Interviewer: How does this 79-residue minibinder sit on its target, methylated-DNA--protein-cysteine methyltransferase?

The target sequence: MQICYEDIETGVGPLRVGVHEDGRLVRTFFLRGRHKCDMTPDWADAMPDGAARRVAAQLCEYFAGERRSFDLPLDLQGSPFQNKVWRALLDVPFGETASYGDIARRIGAPGLARAVGRANATNPIPVVVPCHRIVGSDRSLTGYGGGLHIKRYLLELEGVLPGTLFSHCG

The starting binder: MSEKSLELFKKVSDEILELLEKGDEEEAKNKSVDLMFDILEKNPDMSPEQFVKEMLKVARENGFGKDLSDEELIDMIFN

In silico complex, binder last:
């Protein structure tokens, strides 16, 4: 199935959005992220009226502070355990957080917080599937596949962390 | 569980318990999670809860965690 893409400007650099011909969102990734992916050689530029542009529009609204939830069909490609974790993430609302243990309990696997962290780090559709909303102590952010600065940016945008225009790296 | 998966499960479970007894806790926990992902991928009818039950069974059969509750043993092996 052909994947079309659109790039969206964000406060932490471009986010690439990959959408199937049938309109399902299959992948997002930050081009300057920690796990930068070079797996788009077969992707085509988005059509002017195509699904990728419609998906990108919702993401643009989110980054502009105008949207707090997404109405997008998803193609979550992973193991059954990964999918349980990722679908549980979808239930964590904008501006709220959950611990790895909370997610483990929600999927019926209490005591598997480490496994949840592993699944969270492999989330193929960050932002829309809100892996940034799983938090613990500040040093437990290592499970975010896009890098800690991106996770902090998203949490600041959502009001979880103090909303500042501070852009300096420490 | 398939014959190959059962053989892998038994071998790696023994390695995990050895690591725990040596005090190599982080390596043991990472190995347990790795094993779980591998077994569940190859055995789609098995749930994470069923996998945990099998690991606890192996630990108890080897006399590991005699004074620990199931919750404490799960935490030691996986968390």
């Amino acid at each position: 199935m052909q994947i079309c893409y659109e790039d969206i400007e964000t406060g932490v650099g471009p986010l690439r959005v990959g959408v199937h011909e049938d309109g399902r969102l299959v992948r997002t990734f930050f081009l300057r992220g920690r796990h930068k992916c070079d797996m788009t050689p077969d992707w085509a530029d988005a059509m002017p009226d195509g699904a990728a542009r419609r998906v990108a529009a919702q993401l643009c609204e989110y980054f502009a502070g105008e949207r707090r939830s997404f109405d997008l069909p998803l193609d979550l490609q992973g193991s059954p355990f990964q999918n349980k974790v990722w679908r549980a993430l979808l239930d964590v609302p904008f501006g709220e957080t959950a611990s790895y243990g909370d997610i483990a309990r929600r999927i019926g696997a209490p005591g598997l917080a480490r496994a949840v962290g592993r699944a969270n780090a492999t989330n193929p559709i960050p932002v829309v599937v809100p892996c940034h909303r799983i938090v613990g102590s500040d040093r437990s952010l290592t499970g975010y596949g896009g890098g800690l600065h991106i996770k902090r940016y998203l949490l600041e945008l959502e009001g979880v962390l103090p909303g500042t225009l501070f852009s300096h790296c420490g | 569980m398939s014959e190959k998966s059962l053989e892998l499960f038994k071998k790696v479970s023994d390695e995990i318990l050895e690591l725990l007894e040596k005090g190599d806790e982080e390596e043991a926990k990472n190995k347990s999670v790795d094993l779980m992902f591998d077994i569940l991928e190859k055995n789609p009818d098995m749930s994470p809860e069923q996998f945990v039950k099998e690991m606890l069974k192996v630990a108890r059969e080897n006399g590991f965690g005699k004074d620990l509750s199931d919750e404490e043993l799960i935490d030691m092996i996986f968390n």

Designer: Its second helix lies across a mostly helical patch. Binder Glu26 and Asp34 form salt bridges with target Arg114 and Arg118 respectively, while binder Met36 and Phe37 rest against target Phe81. The third and fourth helices reach target Leu112. All structures and binding effects here are computed estimates, untested by experiment.

Interviewer: Does the first replacement, Lys29 to Asp, make it a weaker binder?

Designer: Yes, far weaker in the prediction. Binder Lys29 lies against target Arg114 despite their like charges, and with Asp no reliable binding arrangement emerges. An opposite charge looks attractive, but lysine's particular fit may matter more.

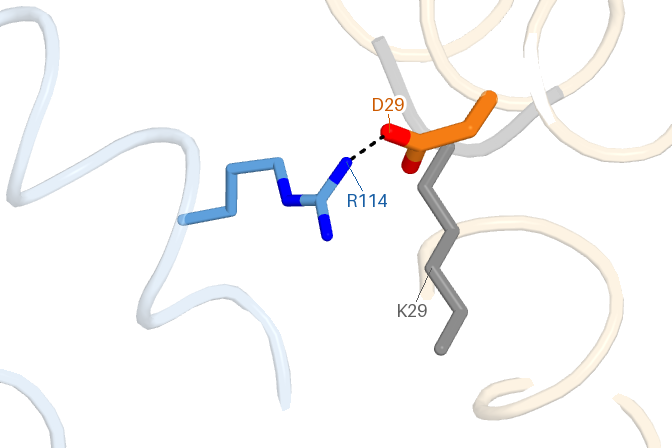
Lys29 to Asp beside target Arg114, with the old side chain gray, the new one orange and the target blue. The close-ups each come from a single predicted structure, whose polar contacts are dashed; the description keeps to bonds found in a majority of the models.

Interviewer: Do Leu8 to Lys and Phe37 to Met together cost us any binding?

Designer: No, predicted binding improves, and this becomes the current lead. Binder position 8 makes no lasting target contact either way. Met37 keeps target Phe81 and Arg118, trading Ala115 for Gln82 and Ala119, and binder Leu40 now reaches Phe81. Flexible methionine may settle in better than a rigid ring, though neither replacement is tested alone.

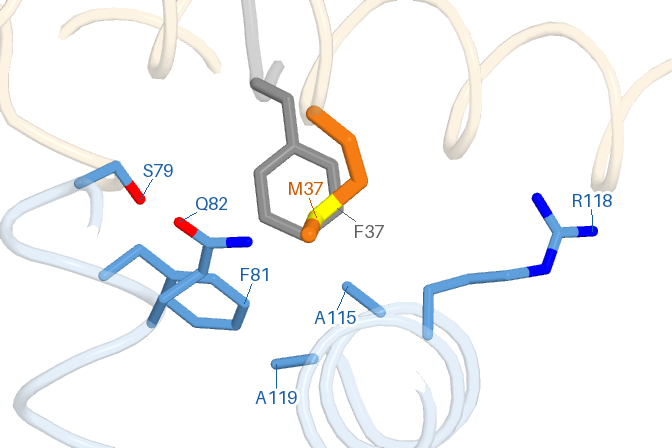
Phe37 to Met among target Phe81, Gln82, Ala115, Arg118 and Ala119.

Interviewer: Do Lys29 to Arg and Leu40 to Ile weaken or strengthen binding?

Designer: They are predicted to weaken it greatly. The original residues touch target Arg114 and Phe81 respectively, while the variant has no convincing placement. Charge and hydrophobicity are preserved, so shape may matter at either position.

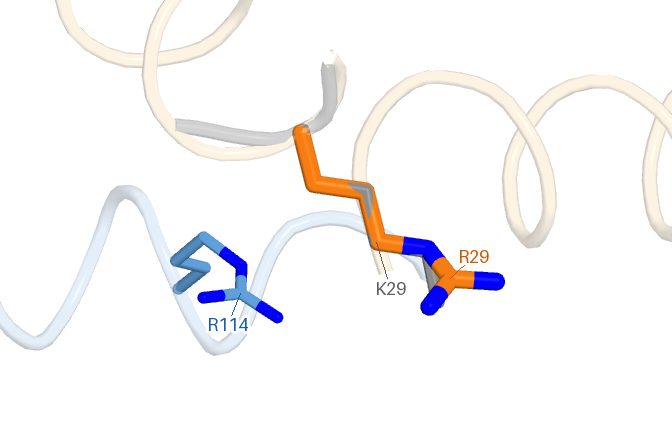
Lys29 to Arg near target Arg114, overlaid on the earlier design's pose.

Interviewer: What happens to affinity with Asn30 to Met and Ile74 to Val?

Designer: Modelled affinity falls sharply, and the docking becomes uncertain. Methionine cannot reproduce Asn30's hydrogen bond to target Arg114, and valine shortens a side chain that meets target Gly111. Either could contribute.

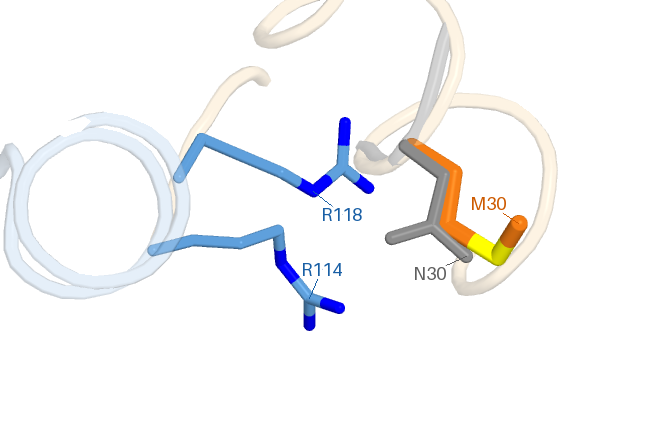
Asn30 to Met near target Arg114 and Arg118, overlaid on the earlier pose.

Interviewer: Are Met76 to Lys and Asn79 to Asp bad news for binding?

Designer: No, good news: predicted binding rises, and both join the current lead. Binder position 76 has no consistent target contact before or after. Asp79 still rests on target Gly111 and makes a backbone hydrogen bond to target Arg114. Negative charge may suit that arginine's surroundings, but the credit belongs to the pair.

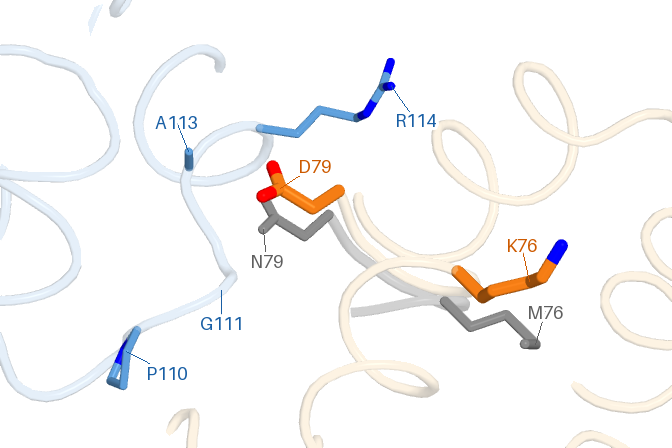
Asn79 to Asp and Met76 to Lys, with target Gly111, Ala113 and Arg114.

Interviewer: Your verdict on Lys29 to Ile with Leu40 to Tyr: tighter, looser or the same?

Designer: Much looser, as modelled. The lead's contacts with target Arg114 and Phe81 give way to an unresolved placement. Isoleucine may lack lysine's reach, or tyrosine may crowd Phe81.

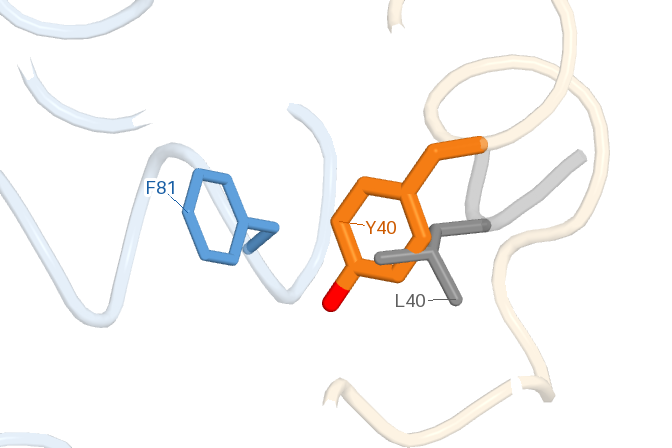
Leu40 to Tyr beside target Phe81.

Interviewer: Does Asp34 to Ser make this a weaker binder?

Designer: Yes, it is expected to be far weaker, with no dependable docking. Neutral serine cannot keep Asp34's salt bridge to target Arg118. As the only change this round, it suggests that this charge pairing is an anchor.

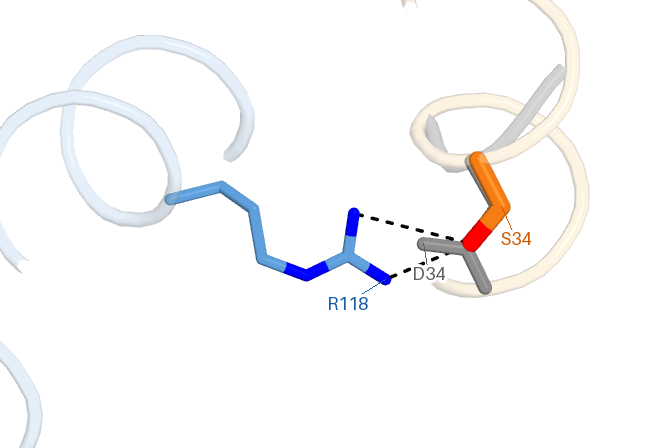
Asp34 to Ser beside target Arg118.

Interviewer: Does Glu41 to Gln cost us anything?

Designer: No, computed binding roughly holds, and the current lead keeps Glu41. The glutamate rests against target Ser79, which glutamine only grazes. Neither that contact nor the charge appears crucial.

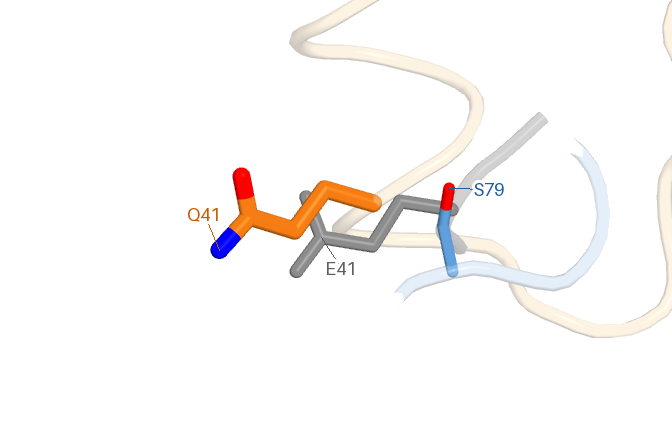
Glu41 to Gln beside target Ser79.

Interviewer: Do Met37 to His and Glu41 to Pro weaken or strengthen binding?

Designer: They weaken predicted binding severely, leaving no trustworthy pose. Histidine puts a polar ring where methionine fits against target Phe81, Arg118 and Ala119. Proline, replacing the glutamate by target Ser79, could also distort the second helix.

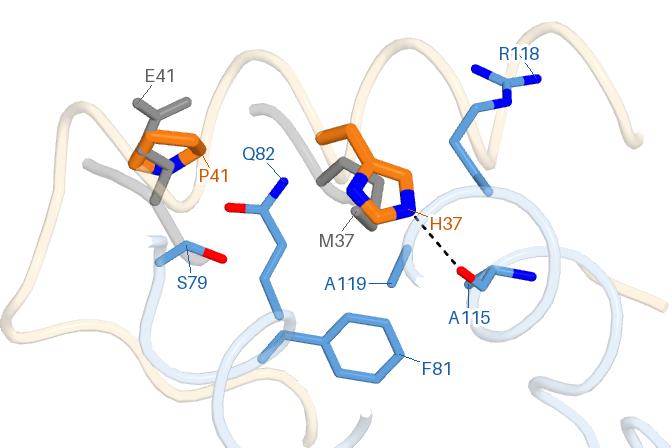
Met37 to His and Glu41 to Pro, with target Ser79, Phe81, Arg118 and Ala119.

Interviewer: What happens to affinity with Glu26 to Met and Glu41 to Asp?

Designer: Predicted affinity drops steeply, and the binder's position is unclear. Methionine cannot form Glu26's salt bridge to target Arg114, while aspartate shortens the side chain by target Ser79. I suspect the salt bridge, but this round cannot separate them.

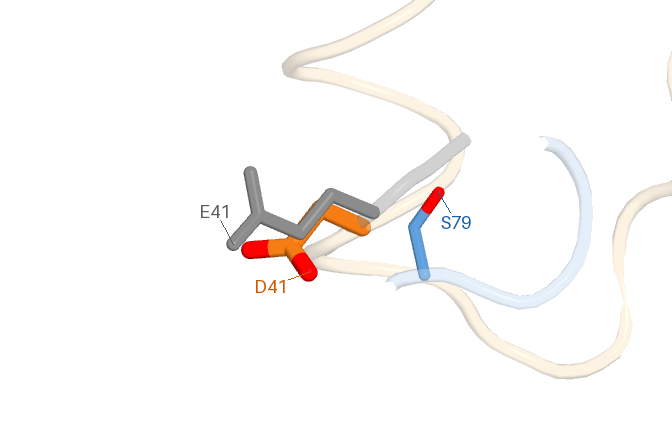
Glu41 to Asp beside target Ser79.

Interviewer: Frankly, are Met36 to Val and Leu40 to Tyr bad news?

Designer: Yes, modelled binding suffers badly, with no settled docking. Binder Met36 spans target Phe81 and Leu112, and Leu40 also meets Phe81. Valine may be too short for that span, or tyrosine too bulky next to it.

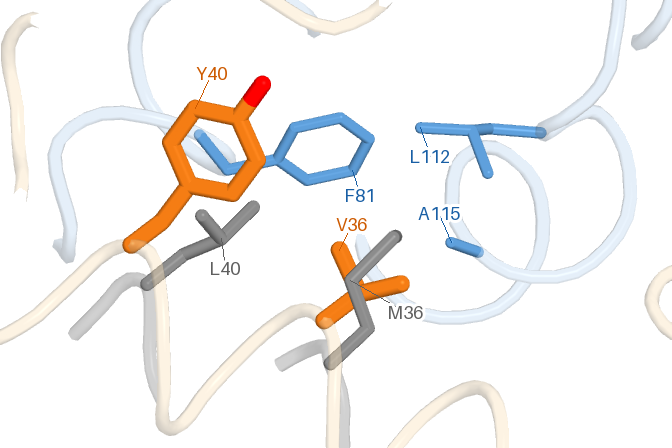
Met36 to Val and Leu40 to Tyr, with target Phe81, Leu112 and Ala115.

Interviewer: Lys29 to Asp with Asp79 to Ser: tighter, looser or the same?

Designer: Far looser by prediction. Lys29 and Asp79 both contact target Arg114, and the variant cannot be placed reliably. Asp29 already fares poorly alone in the starting design, so this says little about serine.

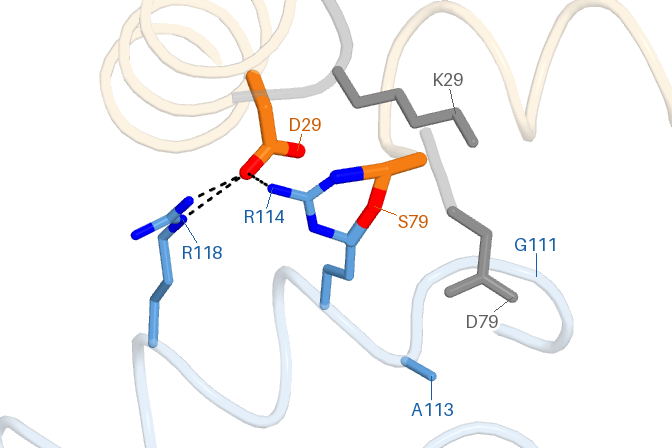
Lys29 to Asp and Asp79 to Ser, with target Gly111, Ala113, Arg114 and Arg118.

Interviewer: Does Pro48 to Ala make the binder weaker?

Designer: No, it is predicted to be stronger, and Ala48 enters the current lead. Both residues touch target Phe81, so the contacts don't explain the gain. Alanine may let the third helix sit more comfortably.

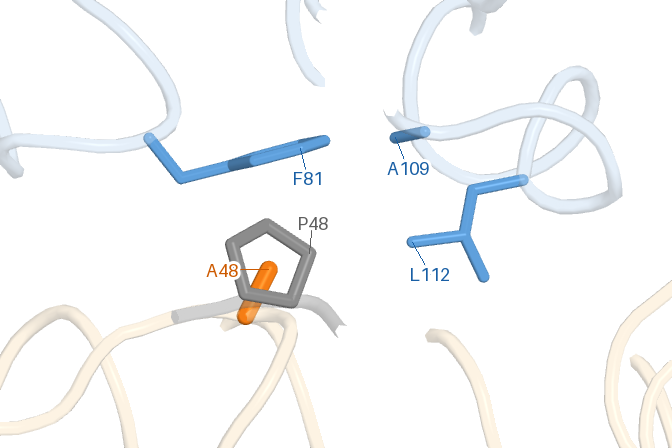
Pro48 to Ala near target Phe81, Ala109 and Leu112.

Interviewer: Does Asn30 to Tyr cost us any binding?

Designer: Yes, a great deal in the model. In the current lead, Asn30 hydrogen-bonds to target Arg114 and Arg118, whereas tyrosine merely brushes Arg118. Binder Met36 gains contact with target Ala115, and binder Pro44 loses target Pro80. The large ring probably cannot fit where the small amide bonds.

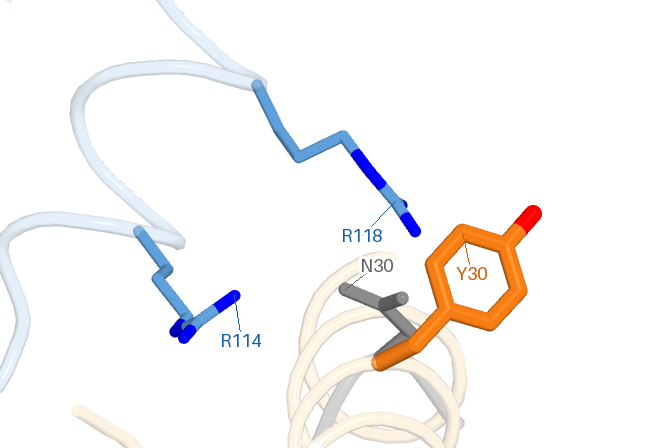
Asn30 to Tyr near target Arg114 and Arg118.

Interviewer: Do Lys29 to Ile and Asp79 to Phe weaken or strengthen binding?

Designer: They greatly weaken computed binding, and no clear arrangement emerges. Both put hydrophobic side chains at positions that contact target Arg114, possibly a poor match for its charge. Phenylalanine might also crowd target Gly111.

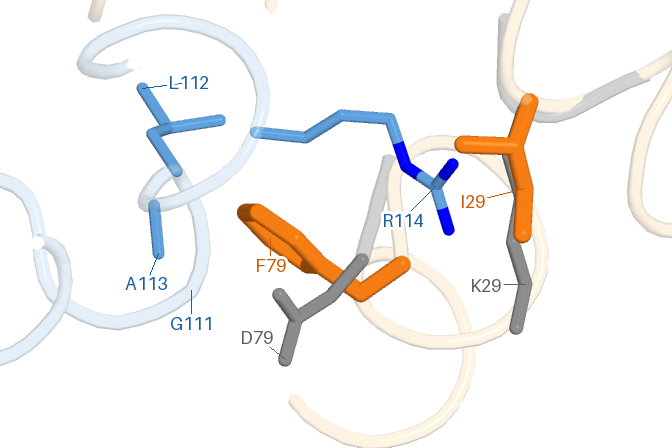
Asp79 to Phe and Lys29 to Ile near target Gly111 through Arg114, overlaid on the earlier pose.

Interviewer: What happens to affinity with Glu26 to Met and Leu40 to His?

Designer: Expected affinity falls a long way, with the docking in doubt. The pair removes the acid that pairs with target Arg114 and puts a more polar residue by target Phe81. Either could be responsible.

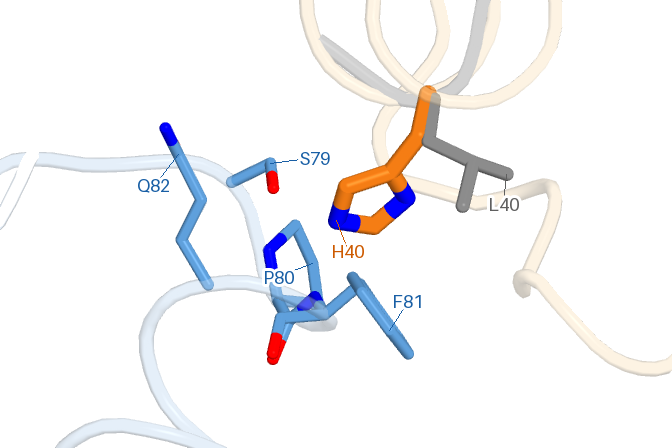
Leu40 to His near target Ser79 through Gln82, overlaid on the earlier pose.

Interviewer: Which design comes out best overall?

Designer: The one carrying Leu8 to Lys, Phe37 to Met, Pro48 to Ala, Met76 to Lys and Asn79 to Asp. It is predicted to bind far better than the start, with a confidently modelled interface.

Its sequence: MSEKSLEKFKKVSDEILELLEKGDEEEAKNKSVDLMMDILEKNPDMSAEQFVKEMLKVARENGFGKDLSDEELIDKIFD

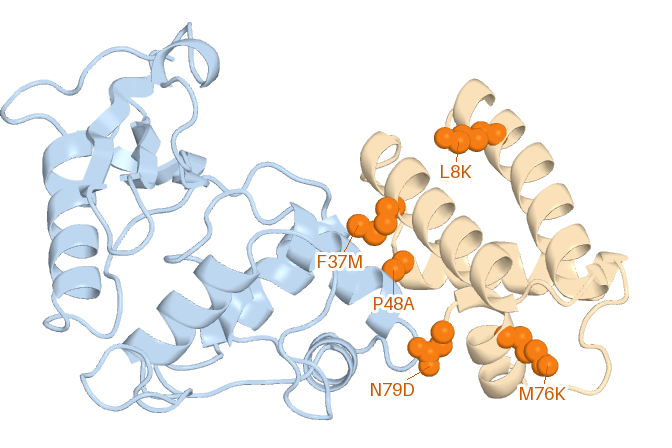
The final complex, with the target pale blue, the binder pale orange and the changed side chains as orange spheres.

Interviewer: So what does this target want from a binder?

Designer: The predictions favor acidic and small polar partners for target Arg114 and Arg118: binder Glu26 and Asp34 for salt bridges, Asn30 for hydrogen bonds, and Asp79 at the tail. They also favor keeping Lys29, despite its charge. Around target Phe81 and Leu112, they favor nonpolar binder side chains: flexible Met36 and Met37, Leu40 and small Ala48. Binder Val33, Val52, Ile74 and Phe78 fill out the interface.

The clearest things to avoid, from single replacements, are an aspartate at binder position 29, a bulky ring at 30 and losing the acid at 34. Swapping Leu40 for a ring or a beta-branched residue, shortening Met36 and neutralizing Glu26 also look unfavorable, though that evidence comes only from paired changes.